# An antibody Fv against the substrate binding domain of TilS

The surface covered by this binder is mostly helical, with a flexible stretch at the start of the chain and a short loop further on. It mixes greasy patches with several basic side chains. The target is the TilS substrate binding domain protein from Pseudomonadota; TilS is the enzyme that modifies a tRNA anticodon so that it reads isoleucine codons.

Everything here is computed: a structure prediction model, not a laboratory assay, supplies both the poses and the verdicts.

Target sequence: MALGLPPRIDGLQALSRPRQANALRHWLRQVHGTSASKAQLDELLDQLADCTTRGHHLHLKIGRGFVRRQGDTLEWHAA

Starting binder, heavy and light variable domains: VH: EVQLVESGGGLVQPGGSLRLSCAASGFTFSFYLMHWVRQAPGKGLEWVASIDPDDGSTYYADSVKGRFTISADTSKNTAYLQMNSLRAEDTAVYYCAREDFSLYGALDYWGQGTLVTVSS VL: DIQMTQSPSSLSASVGDRVTITCRASQSIYFALAWYQQKPGKAPKLLIYSADTLQSGVPSRFSGSRSGTDFTLTISSLQPEDFATYYCQQHYDLVATFGQGTKVEIK

The predicted pose of the binder on its target:
Amino acid sequence: MALGLPPRIDGLQALSRPRQANALRHWLRQVHGTSASKAQLDELLDQLADCTTRGHHLHLKIGRGFVRRQGDTLEWHAA
Amino acid sequence: EVQLVESGGGLVQPGGSLRLSCAASGFTFSFYLMHWVRQAPGKGLEWVASIDPDDGSTYYADSVKGRFTISADTSKNTAYLQMNSLRAEDTAVYYCAREDFSLYGALDYWGQGTLVTVSS
Amino acid sequence: DIQMTQSPSSLSASVGDRVTITCRASQSIYFALAWYQQKPGKAPKLLIYSADTLQSGVPSRFSGSRSGTDFTLTISSLQPEDFATYYCQQHYDLVATFGQGTKVEIK
């Protein structure tokens, strides 16, 4: 299954952490024209790992906007 | 159209050096990881190295660490493989290949390869 | 490193046959496996990624499947243009690895 746009959480979770980092950075750059700091990206990866059960929320400042969990995918929205 | 064109292969003596180039066109170069994959005559595919041109991150196979260096010049849309301390077992066709992040690391476009022969 | 063990190393088949090639990963790679086709003197061509997703332009007679760490490429009805060498590749990690290849020859 392709990663999709917006990227699927289960697709990302099925990759090694370095590959998750690479995919998310490129998604943010290519689709949204934004970039995360190393600290922002590390926190996103940590919280992505915690999305193992229903009801886990993900809402993080990334670049000049926010990444949110939307059901099975991640979304980014400008501030 | 996506195109990858390798160059710089040739005959070189053991212990020598060679620099390969992969000229890319038809896509935004910094959006994709670039890979070198080699194939010794009559043998299978062996991954060699990769680079993310966006942040300069590099990755190497154990068989080439310390001898080969991958680099990229985004202003020229070109990836390079500097090969030092060459050995006979480095004899191969060297392909460059592109990785789209949305394909989870699969290599969707390949060049036609350049032959490196290491022989005395 | 993640080792990919591919079998068989070669096989002979006739046009119209169902062909199955397997690849086993040395650890869990979830579904992060690609299949490539290579004809003599040509670059490899991506057929399948993420275990079962066909790349654009690939005929529907090609399919992929996964059971745990065992992955299968199936050609449902072999065509003359399918005689080639096939490689699996894990794309779970940034340090990629390929299987040894399976040569499919005309019987």

Binder residues carry the prefix H: or L:, and target residues have no prefix. Numbers run sequentially along each chain, not in an antibody scheme. In the starting pose, the heavy chain sets acidic side chains near Arg19, Arg25 and Arg29 and aromatic ones over Leu3 and Trp27. The light chain covers Met1, Ala14 and the loop at Leu15 and Ser16. Each candidate alters the parent sequence, the best design so far, and is carried forward only if predicted to bind better.

## 1. H:Phe31Pro/L:Tyr92Phe

The predicted verdict on H:Phe31Pro/L:Tyr92Phe is reduced binding, so the parent sequence stays. In CDR-H1, H:Phe31 packs against Gln30 and its backbone hydrogen-bonds to His26 and Gln30. In CDR-L3, L:Tyr92 lies against Ala14, Leu15 and Ser16, with backbone hydrogen bonds to Ser16. The model places neither new residue reliably. Proline's rigid ring may disturb the H1 backbone, but the pair cannot be separated.

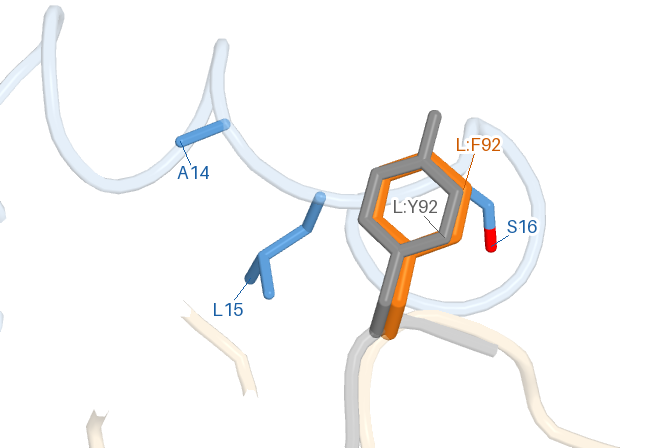
With the old side chain in gray, the new one in orange and the target in blue, L:Tyr92Phe is shown beside Ala14, Leu15 and Ser16. Dashes in these pictures mark polar contacts in a single prediction; some don't hold up in repeat predictions, and the text doesn't count them.

## 2. H:Phe101Thr/L:Thr53Tyr

H:Phe101Thr/L:Thr53Tyr yields a binder that, compared to the parent sequence, is predicted to grip the target less firmly. It is not kept. H:Phe101, in CDR-H3, packs on Leu3, Leu5, Ala23, His26, Trp27 and Gln30. L:Thr53, in CDR-L2, hydrogen-bonds to the backbone of Met1. The new contacts cannot be read with confidence. Threonine is smaller and not aromatic, so it probably fills the H3 site poorly, though L:Thr53Tyr may contribute.

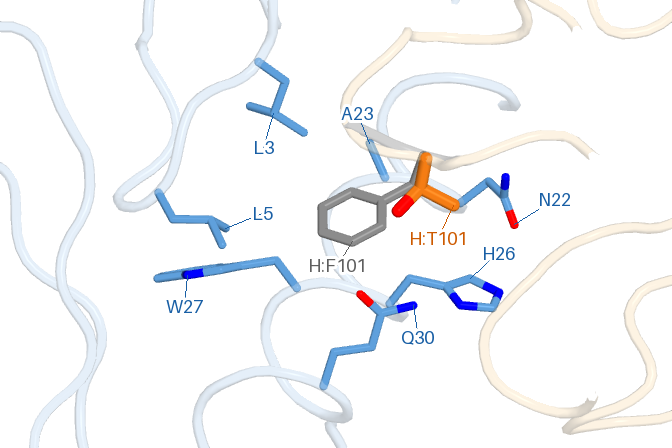
H:Phe101Thr is shown among target residues including Leu3, Leu5, Ala23, His26 and Trp27.

## 3. H:Tyr104Arg

Assessed by the model, H:Tyr104Arg underperforms the parent sequence by a wide predicted margin and is dropped. H:Tyr104, in CDR-H3, packs on Ala2, Leu3, Gly11 and Leu15, and its side chain hydrogen-bonds to the backbone of Leu3. No trustworthy placement exists for the arginine. The likely problem is a positive charge facing a largely nonpolar patch.

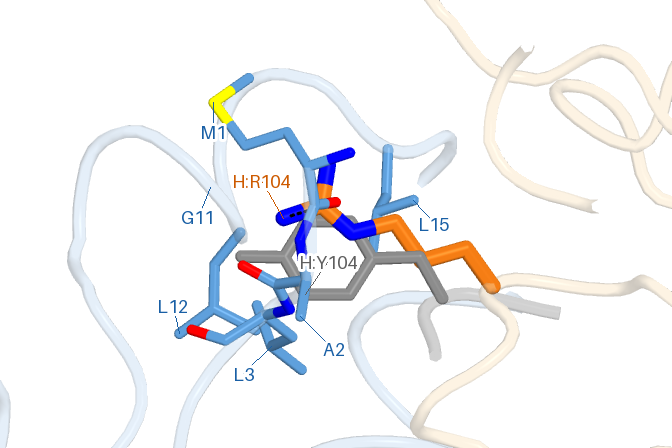
H:Tyr104Arg is shown near Met1, Ala2, Leu3, Gly11, Leu12 and Leu15.

## 4. L:Asp93Tyr

With L:Asp93Tyr, the predicted affinity of the binder for the target falls sharply, and the parent sequence is unchanged. L:Asp93, in CDR-L3, hydrogen-bonds to Ser16 through its side chain and to Arg19 through its backbone. The tyrosine's own contacts are not resolved. Tyrosine is bulkier and removes a negative charge close to a basic residue, which plausibly explains the loss.

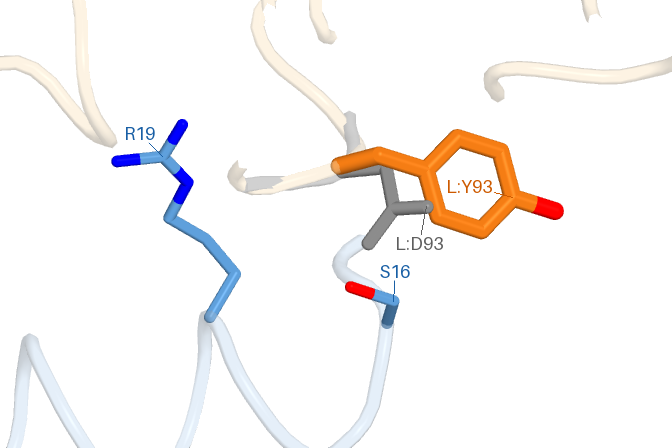
L:Asp93Tyr is shown with Ser16 and Arg19 of the target.

## 5. H:Asp52Tyr/L:Ile29Met

Grafting H:Asp52Tyr/L:Ile29Met onto the parent sequence is predicted to loosen its grip on the target; neither replacement is retained. H:Asp52, in CDR-H2, forms a salt bridge with Arg25 and hydrogen bonds to Asn22 and His26. L:Ile29, in CDR-L1, only grazes Ala14. The model is unsure where both new side chains go. Losing the acidic charge beside Arg25 is the more obvious cost, but this candidate does not isolate it.

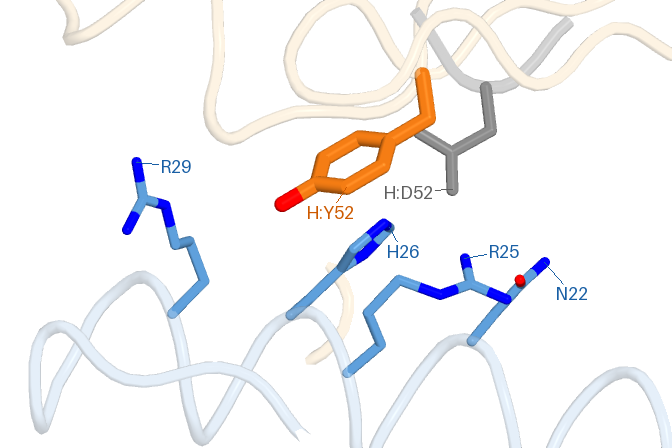
H:Asp52Tyr is shown near Asn22, Arg25, His26 and Arg29.

## 6. H:Phe101Leu/H:Ser102Pro

The H:Phe101Leu/H:Ser102Pro variant's grip on the target is predicted to be far looser than before, so it goes no further. Both positions are in CDR-H3. H:Phe101 is the broad aromatic contact over Leu3, Ala23 and Trp27, while H:Ser102 has only slight contact with Ala2 and Leu3. The pose is too uncertain to compare in detail. Leucine offers less surface than phenylalanine and proline stiffens the loop; either could be to blame.

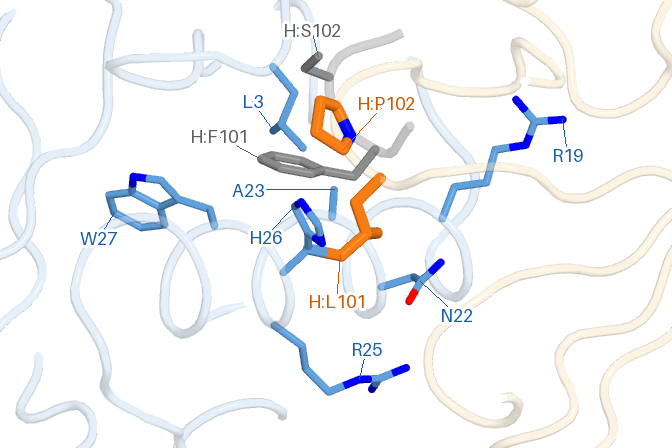
H:Phe101Leu/H:Ser102Pro is shown around target residues including Leu3, Arg19, Ala23, His26 and Trp27.

## 7. H:Glu99His/L:Tyr49Asp

The predicted verdict on H:Glu99His/L:Tyr49Asp is strongly reduced binding, and the parent sequence stands. H:Glu99, in CDR-H3, makes a salt bridge with Arg19. L:Tyr49, a framework residue, packs on Ala2. Neither replacement has a dependable modelled position. Histidine cannot supply the negative charge that pairs with Arg19, and aspartate swaps an aromatic surface for a small charged one. Their shares of the loss remain unknown.

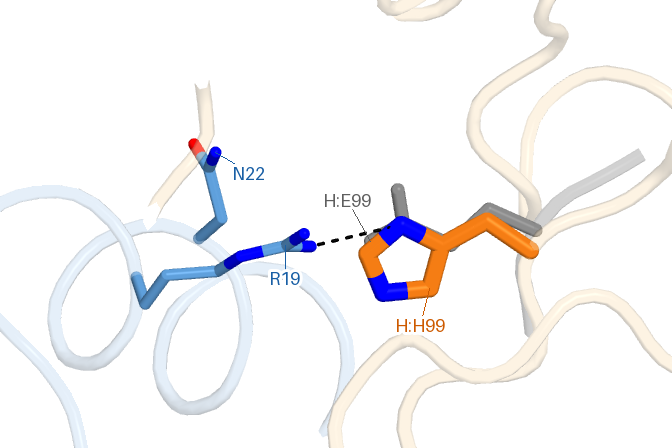
H:Glu99His is shown with Arg19 and Asn22 of the target.

## 8. H:Ser102Leu/H:Tyr104Leu

H:Ser102Leu/H:Tyr104Leu yields a binder that, compared to the parent sequence, is predicted to grip the target more firmly. Both replacements join the parent sequence. H:Leu102 packs on Leu5 and gains a backbone-to-backbone hydrogen bond with Leu3, where serine had little contact. H:Leu104 still packs on Leu3, Gly11 and Leu15 but gives up Ala2 and tyrosine's hydrogen bond to the Leu3 backbone. H:Phe101 also loses Leu5. Two nonpolar side chains probably suit this nonpolar patch, though the pair shares the credit.

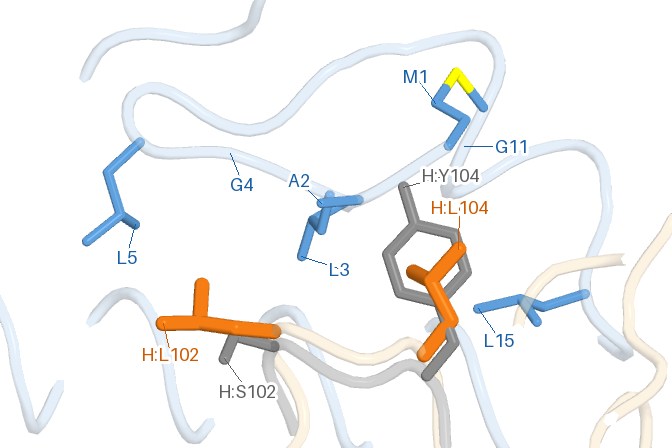
H:Ser102Leu/H:Tyr104Leu is shown near target residues including Ala2, Leu3, Leu5, Gly11 and Leu15.

## 9. H:Phe31Asn/H:Leu102Ser

Assessed against the new parent sequence, H:Phe31Asn/H:Leu102Ser underperforms it by a large predicted margin and is rejected. H:Asn31 keeps the backbone hydrogen bonds to His26 and Gln30, still packs on Gln30 and adds a hydrogen bond to Arg29. H:Ser102, by contrast, loses both the backbone bond with Leu3 and the packing on Leu5. That lost nonpolar contact may outweigh the polar gain, but the two effects are not separated.

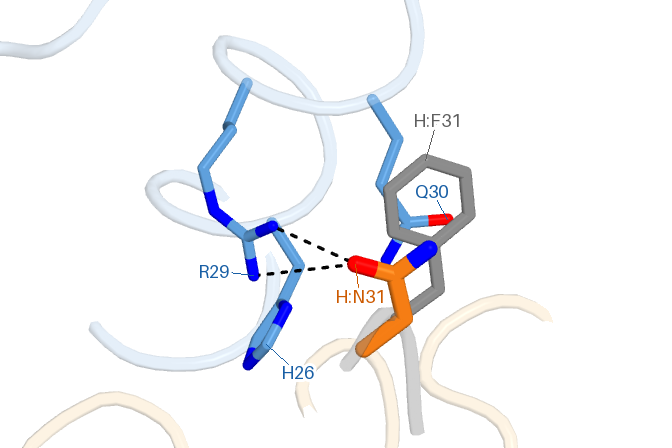
H:Phe31Asn is shown beside His26, Arg29 and Gln30.

## 10. H:Ser30Thr/L:Phe31Ile

With H:Ser30Thr/L:Phe31Ile, the predicted affinity of the binder for the target rises, and both replacements are carried forward. H:Thr30, in CDR-H1, makes only light contact with His26, much as serine did. L:Ile31, in CDR-L1, packs on Met1 but lacks phenylalanine's contact with Ala14 in this pose. These contacts do not explain the gain, nor show which replacement brings it.

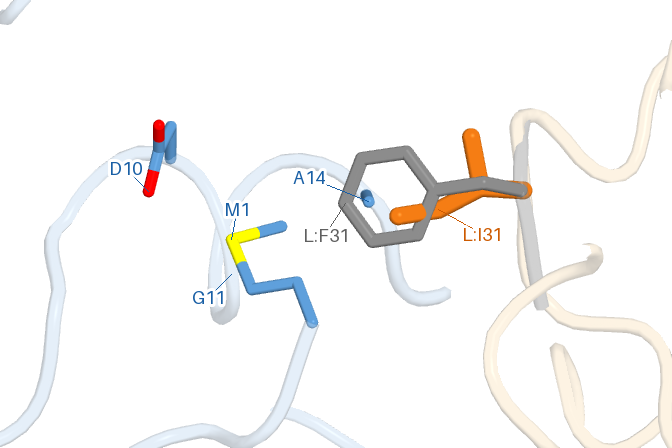
L:Phe31Ile is shown near Met1, Asp10, Gly11 and Ala14.

## 11. L:Tyr49Pro

Grafting L:Tyr49Pro onto the parent sequence is predicted to loosen its grip on the target severely, so tyrosine remains. This framework residue packs on Ala2, near the start of the target chain. The proline has no clear modelled pose. A likely reason for the loss is that proline lacks the large aromatic surface tyrosine lays against Ala2.

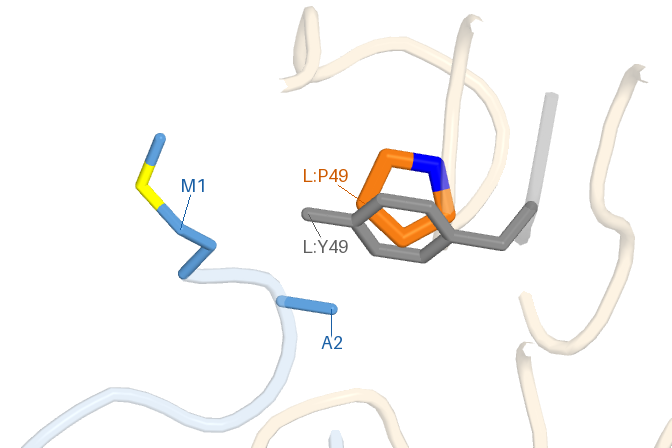
L:Tyr49Pro is shown with Met1 and Ala2 of the target.

## 12. L:Tyr30Asn

The L:Tyr30Asn variant's grip on the target is predicted to be tighter than before, and asparagine enters the parent sequence. In CDR-L1, both the old tyrosine and the new asparagine pack on Ala14. The contact list is therefore the same and does not account for the gain. It does suggest that a large aromatic ring is not needed here.

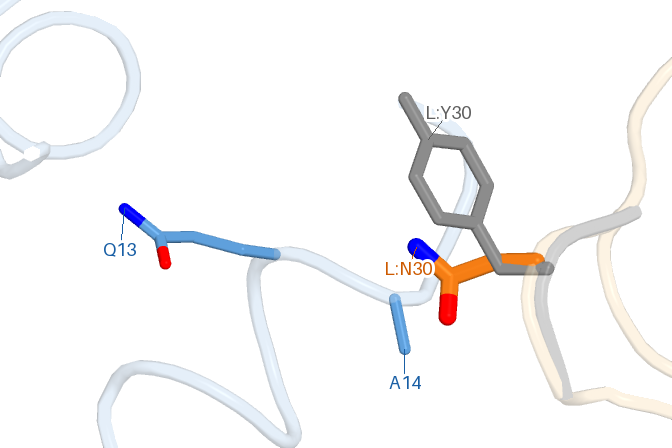
L:Tyr30Asn is shown beside Gln13 and Ala14.

## 13. H:Asp54Gly/L:Leu94Asn

The predicted verdict on H:Asp54Gly/L:Leu94Asn is greatly reduced binding, and the candidate is discarded. H:Asp54, in CDR-H2, forms a salt bridge with Arg29 and packs on His26; glycine keeps only a faint contact with Arg29. L:Leu94, in CDR-L3, packs on Pro18, Arg19 and Asn22, and asparagine loses the last of these. The missing acidic charge is a plausible main cost, but the leucine may matter too.

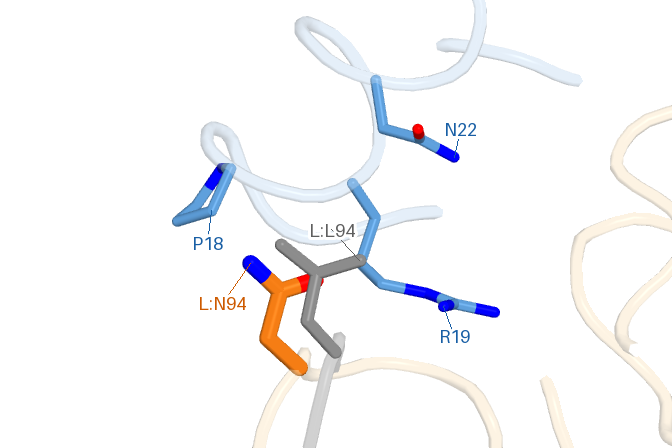
L:Leu94Asn is shown near Pro18, Arg19 and Asn22.

## 14. H:Asp55Glu/L:Ser50Leu

H:Asp55Glu/L:Ser50Leu yields a binder that, compared to the parent sequence, is predicted to grip the target much less firmly. Neither is adopted. H:Glu55, in CDR-H2, keeps the salt bridge with Arg25. L:Leu50, in CDR-L2, loses serine's hydrogen bond to the Met1 backbone and packs on Ala2 instead. Nonpolar leucine cannot replace that side-chain bond, a possible reason for the loss. H:Leu102 also drops its backbone bond with Leu3.

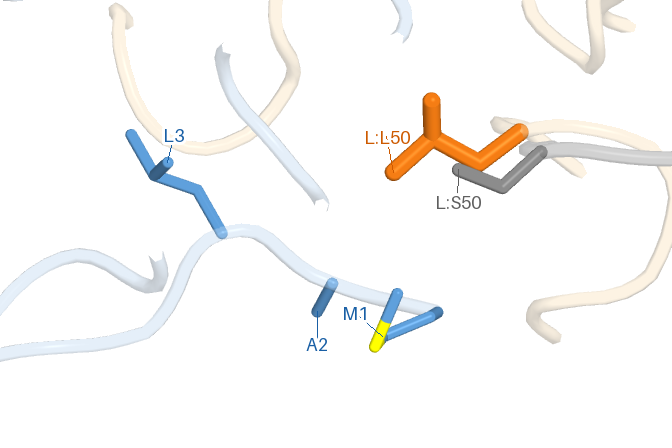
L:Ser50Leu is shown around Met1, Ala2 and Leu3.

## 15. L:Asp52Ala/L:Tyr92Thr

Assessed by prediction, L:Asp52Ala/L:Tyr92Thr falls far short of the parent sequence, which is kept. L:Asp52, in CDR-L2, has only a slight contact with Met1, and alanine has none that persists. L:Thr92, in CDR-L3, retains the backbone hydrogen bonds to Ser16 but loses tyrosine's packing on Ala14, Leu15 and Ser16. The smaller side chain probably leaves that surface uncovered, although L:Asp52Ala may add to the damage.

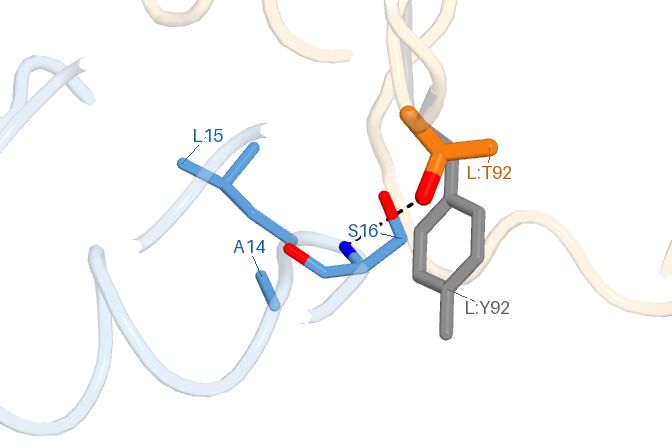
L:Tyr92Thr is shown near Ala14, Leu15 and Ser16.

## 16. H:Glu99Thr

With H:Glu99Thr, the predicted affinity of the binder for the target falls steeply, and glutamate stays. The CDR-H3 glutamate forms a salt bridge with Arg19, while threonine makes only marginal contact there. Elsewhere H:Asp54 gains a salt bridge with Arg25, yet the prediction is still much poorer. The simplest inference is that uncharged threonine cannot satisfy Arg19.

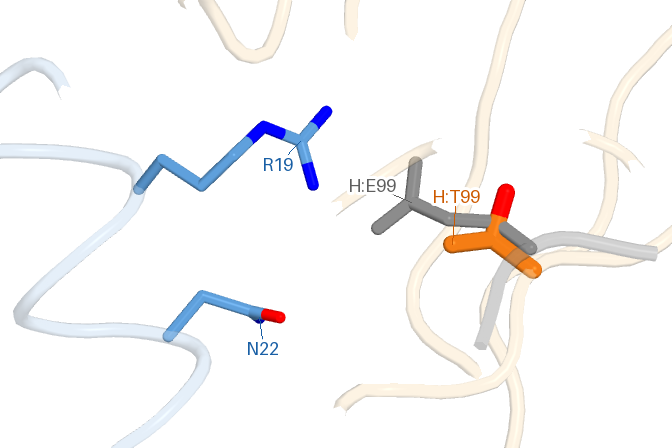
H:Glu99Thr is shown with Arg19 and Asn22 of the target.

## 17. H:Thr30Ser/L:His91Gln

Grafting H:Thr30Ser/L:His91Gln onto the parent sequence is predicted to loosen its grip on the target, so both are refused. H:Ser30 has the same light contact with His26 as threonine. L:Gln91, in CDR-L3, keeps the backbone hydrogen bond to Arg19 that L:His91 makes. H:Leu104 loses its packing on Gly11, but the contacts at the two altered positions leave the drop unexplained.

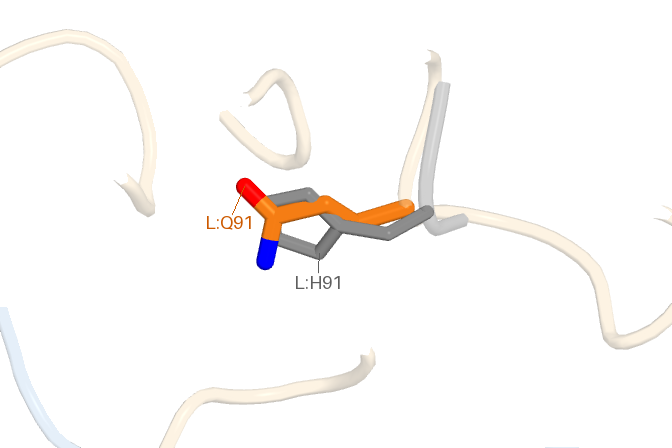
L:His91Gln is shown, with no target residue close enough to be drawn.

## 18. H:Phe101Leu

The H:Phe101Leu variant's grip on the target is predicted to be far looser than before, and it is not taken up. Phenylalanine packs on Leu3, Ala23, His26, Trp27 and Gln30; leucine reaches only Asn22 and His26. H:Asp52 also loses its hydrogen bond to Asn22. The smaller, non-aromatic side chain probably cannot cover the same surface.

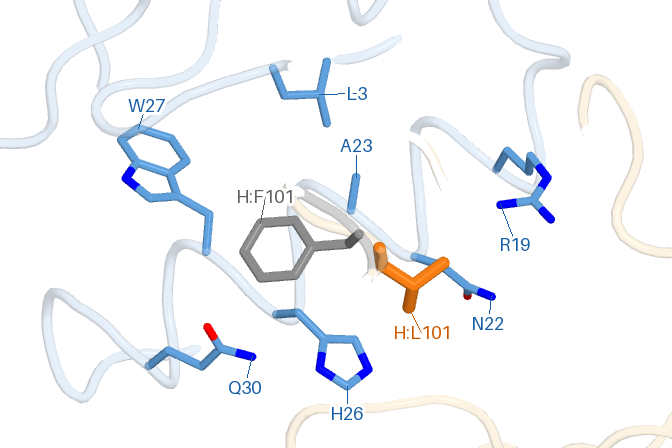
H:Phe101Leu is shown among target residues including Leu3, Ala23, His26, Trp27 and Gln30.

## The best design

The overall best is the parent sequence as it stands after candidate 12. It differs from the start by H:Ser30Thr, H:Ser102Leu, H:Tyr104Leu, L:Tyr30Asn and L:Phe31Ile, and is predicted to bind far better.

Final binder: VH: EVQLVESGGGLVQPGGSLRLSCAASGFTFTFYLMHWVRQAPGKGLEWVASIDPDDGSTYYADSVKGRFTISADTSKNTAYLQMNSLRAEDTAVYYCAREDFLLLGALDYWGQGTLVTVSS VL: DIQMTQSPSSLSASVGDRVTITCRASQSINIALAWYQQKPGKAPKLLIYSADTLQSGVPSRFSGSRSGTDFTLTISSLQPEDFATYYCQQHYDLVATFGQGTKVEIK

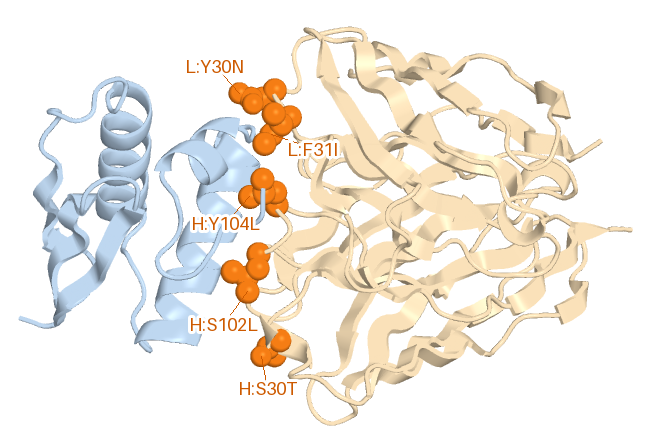
The whole final complex is shown with the target in pale blue, the binder in pale orange and the side chains that differ from the start as orange spheres.

## What this target wants from a binder

The predictions favor a heavy chain that pairs negative charge with the target's arginines. H:99 is the clearest case: glutamate meets Arg19, and threonine alone costs a great deal. Acidic residues at H:52, H:54 and H:55 face the same basic surface, but they are tested only alongside other replacements. Glutamate at H:55 keeps its salt bridge, so it is not ruled out.

The greasy patch around Leu3 and Trp27 favors phenylalanine at H:101; even leucine alone is much worse. Leucines at H:102 and H:104 do well together, while arginine at H:104 does badly, so charge is best avoided there.

On the light chain, the predictions favor tyrosine at L:49 and aspartate at L:93, each supported by a single replacement. Tyrosine at L:92 and serine at L:50 also look worth keeping, with less certainty. Asparagine at L:30 helps for reasons the contacts do not show. Threonine at H:30 and isoleucine at L:31 arrive as a pair, so their separate worth is open.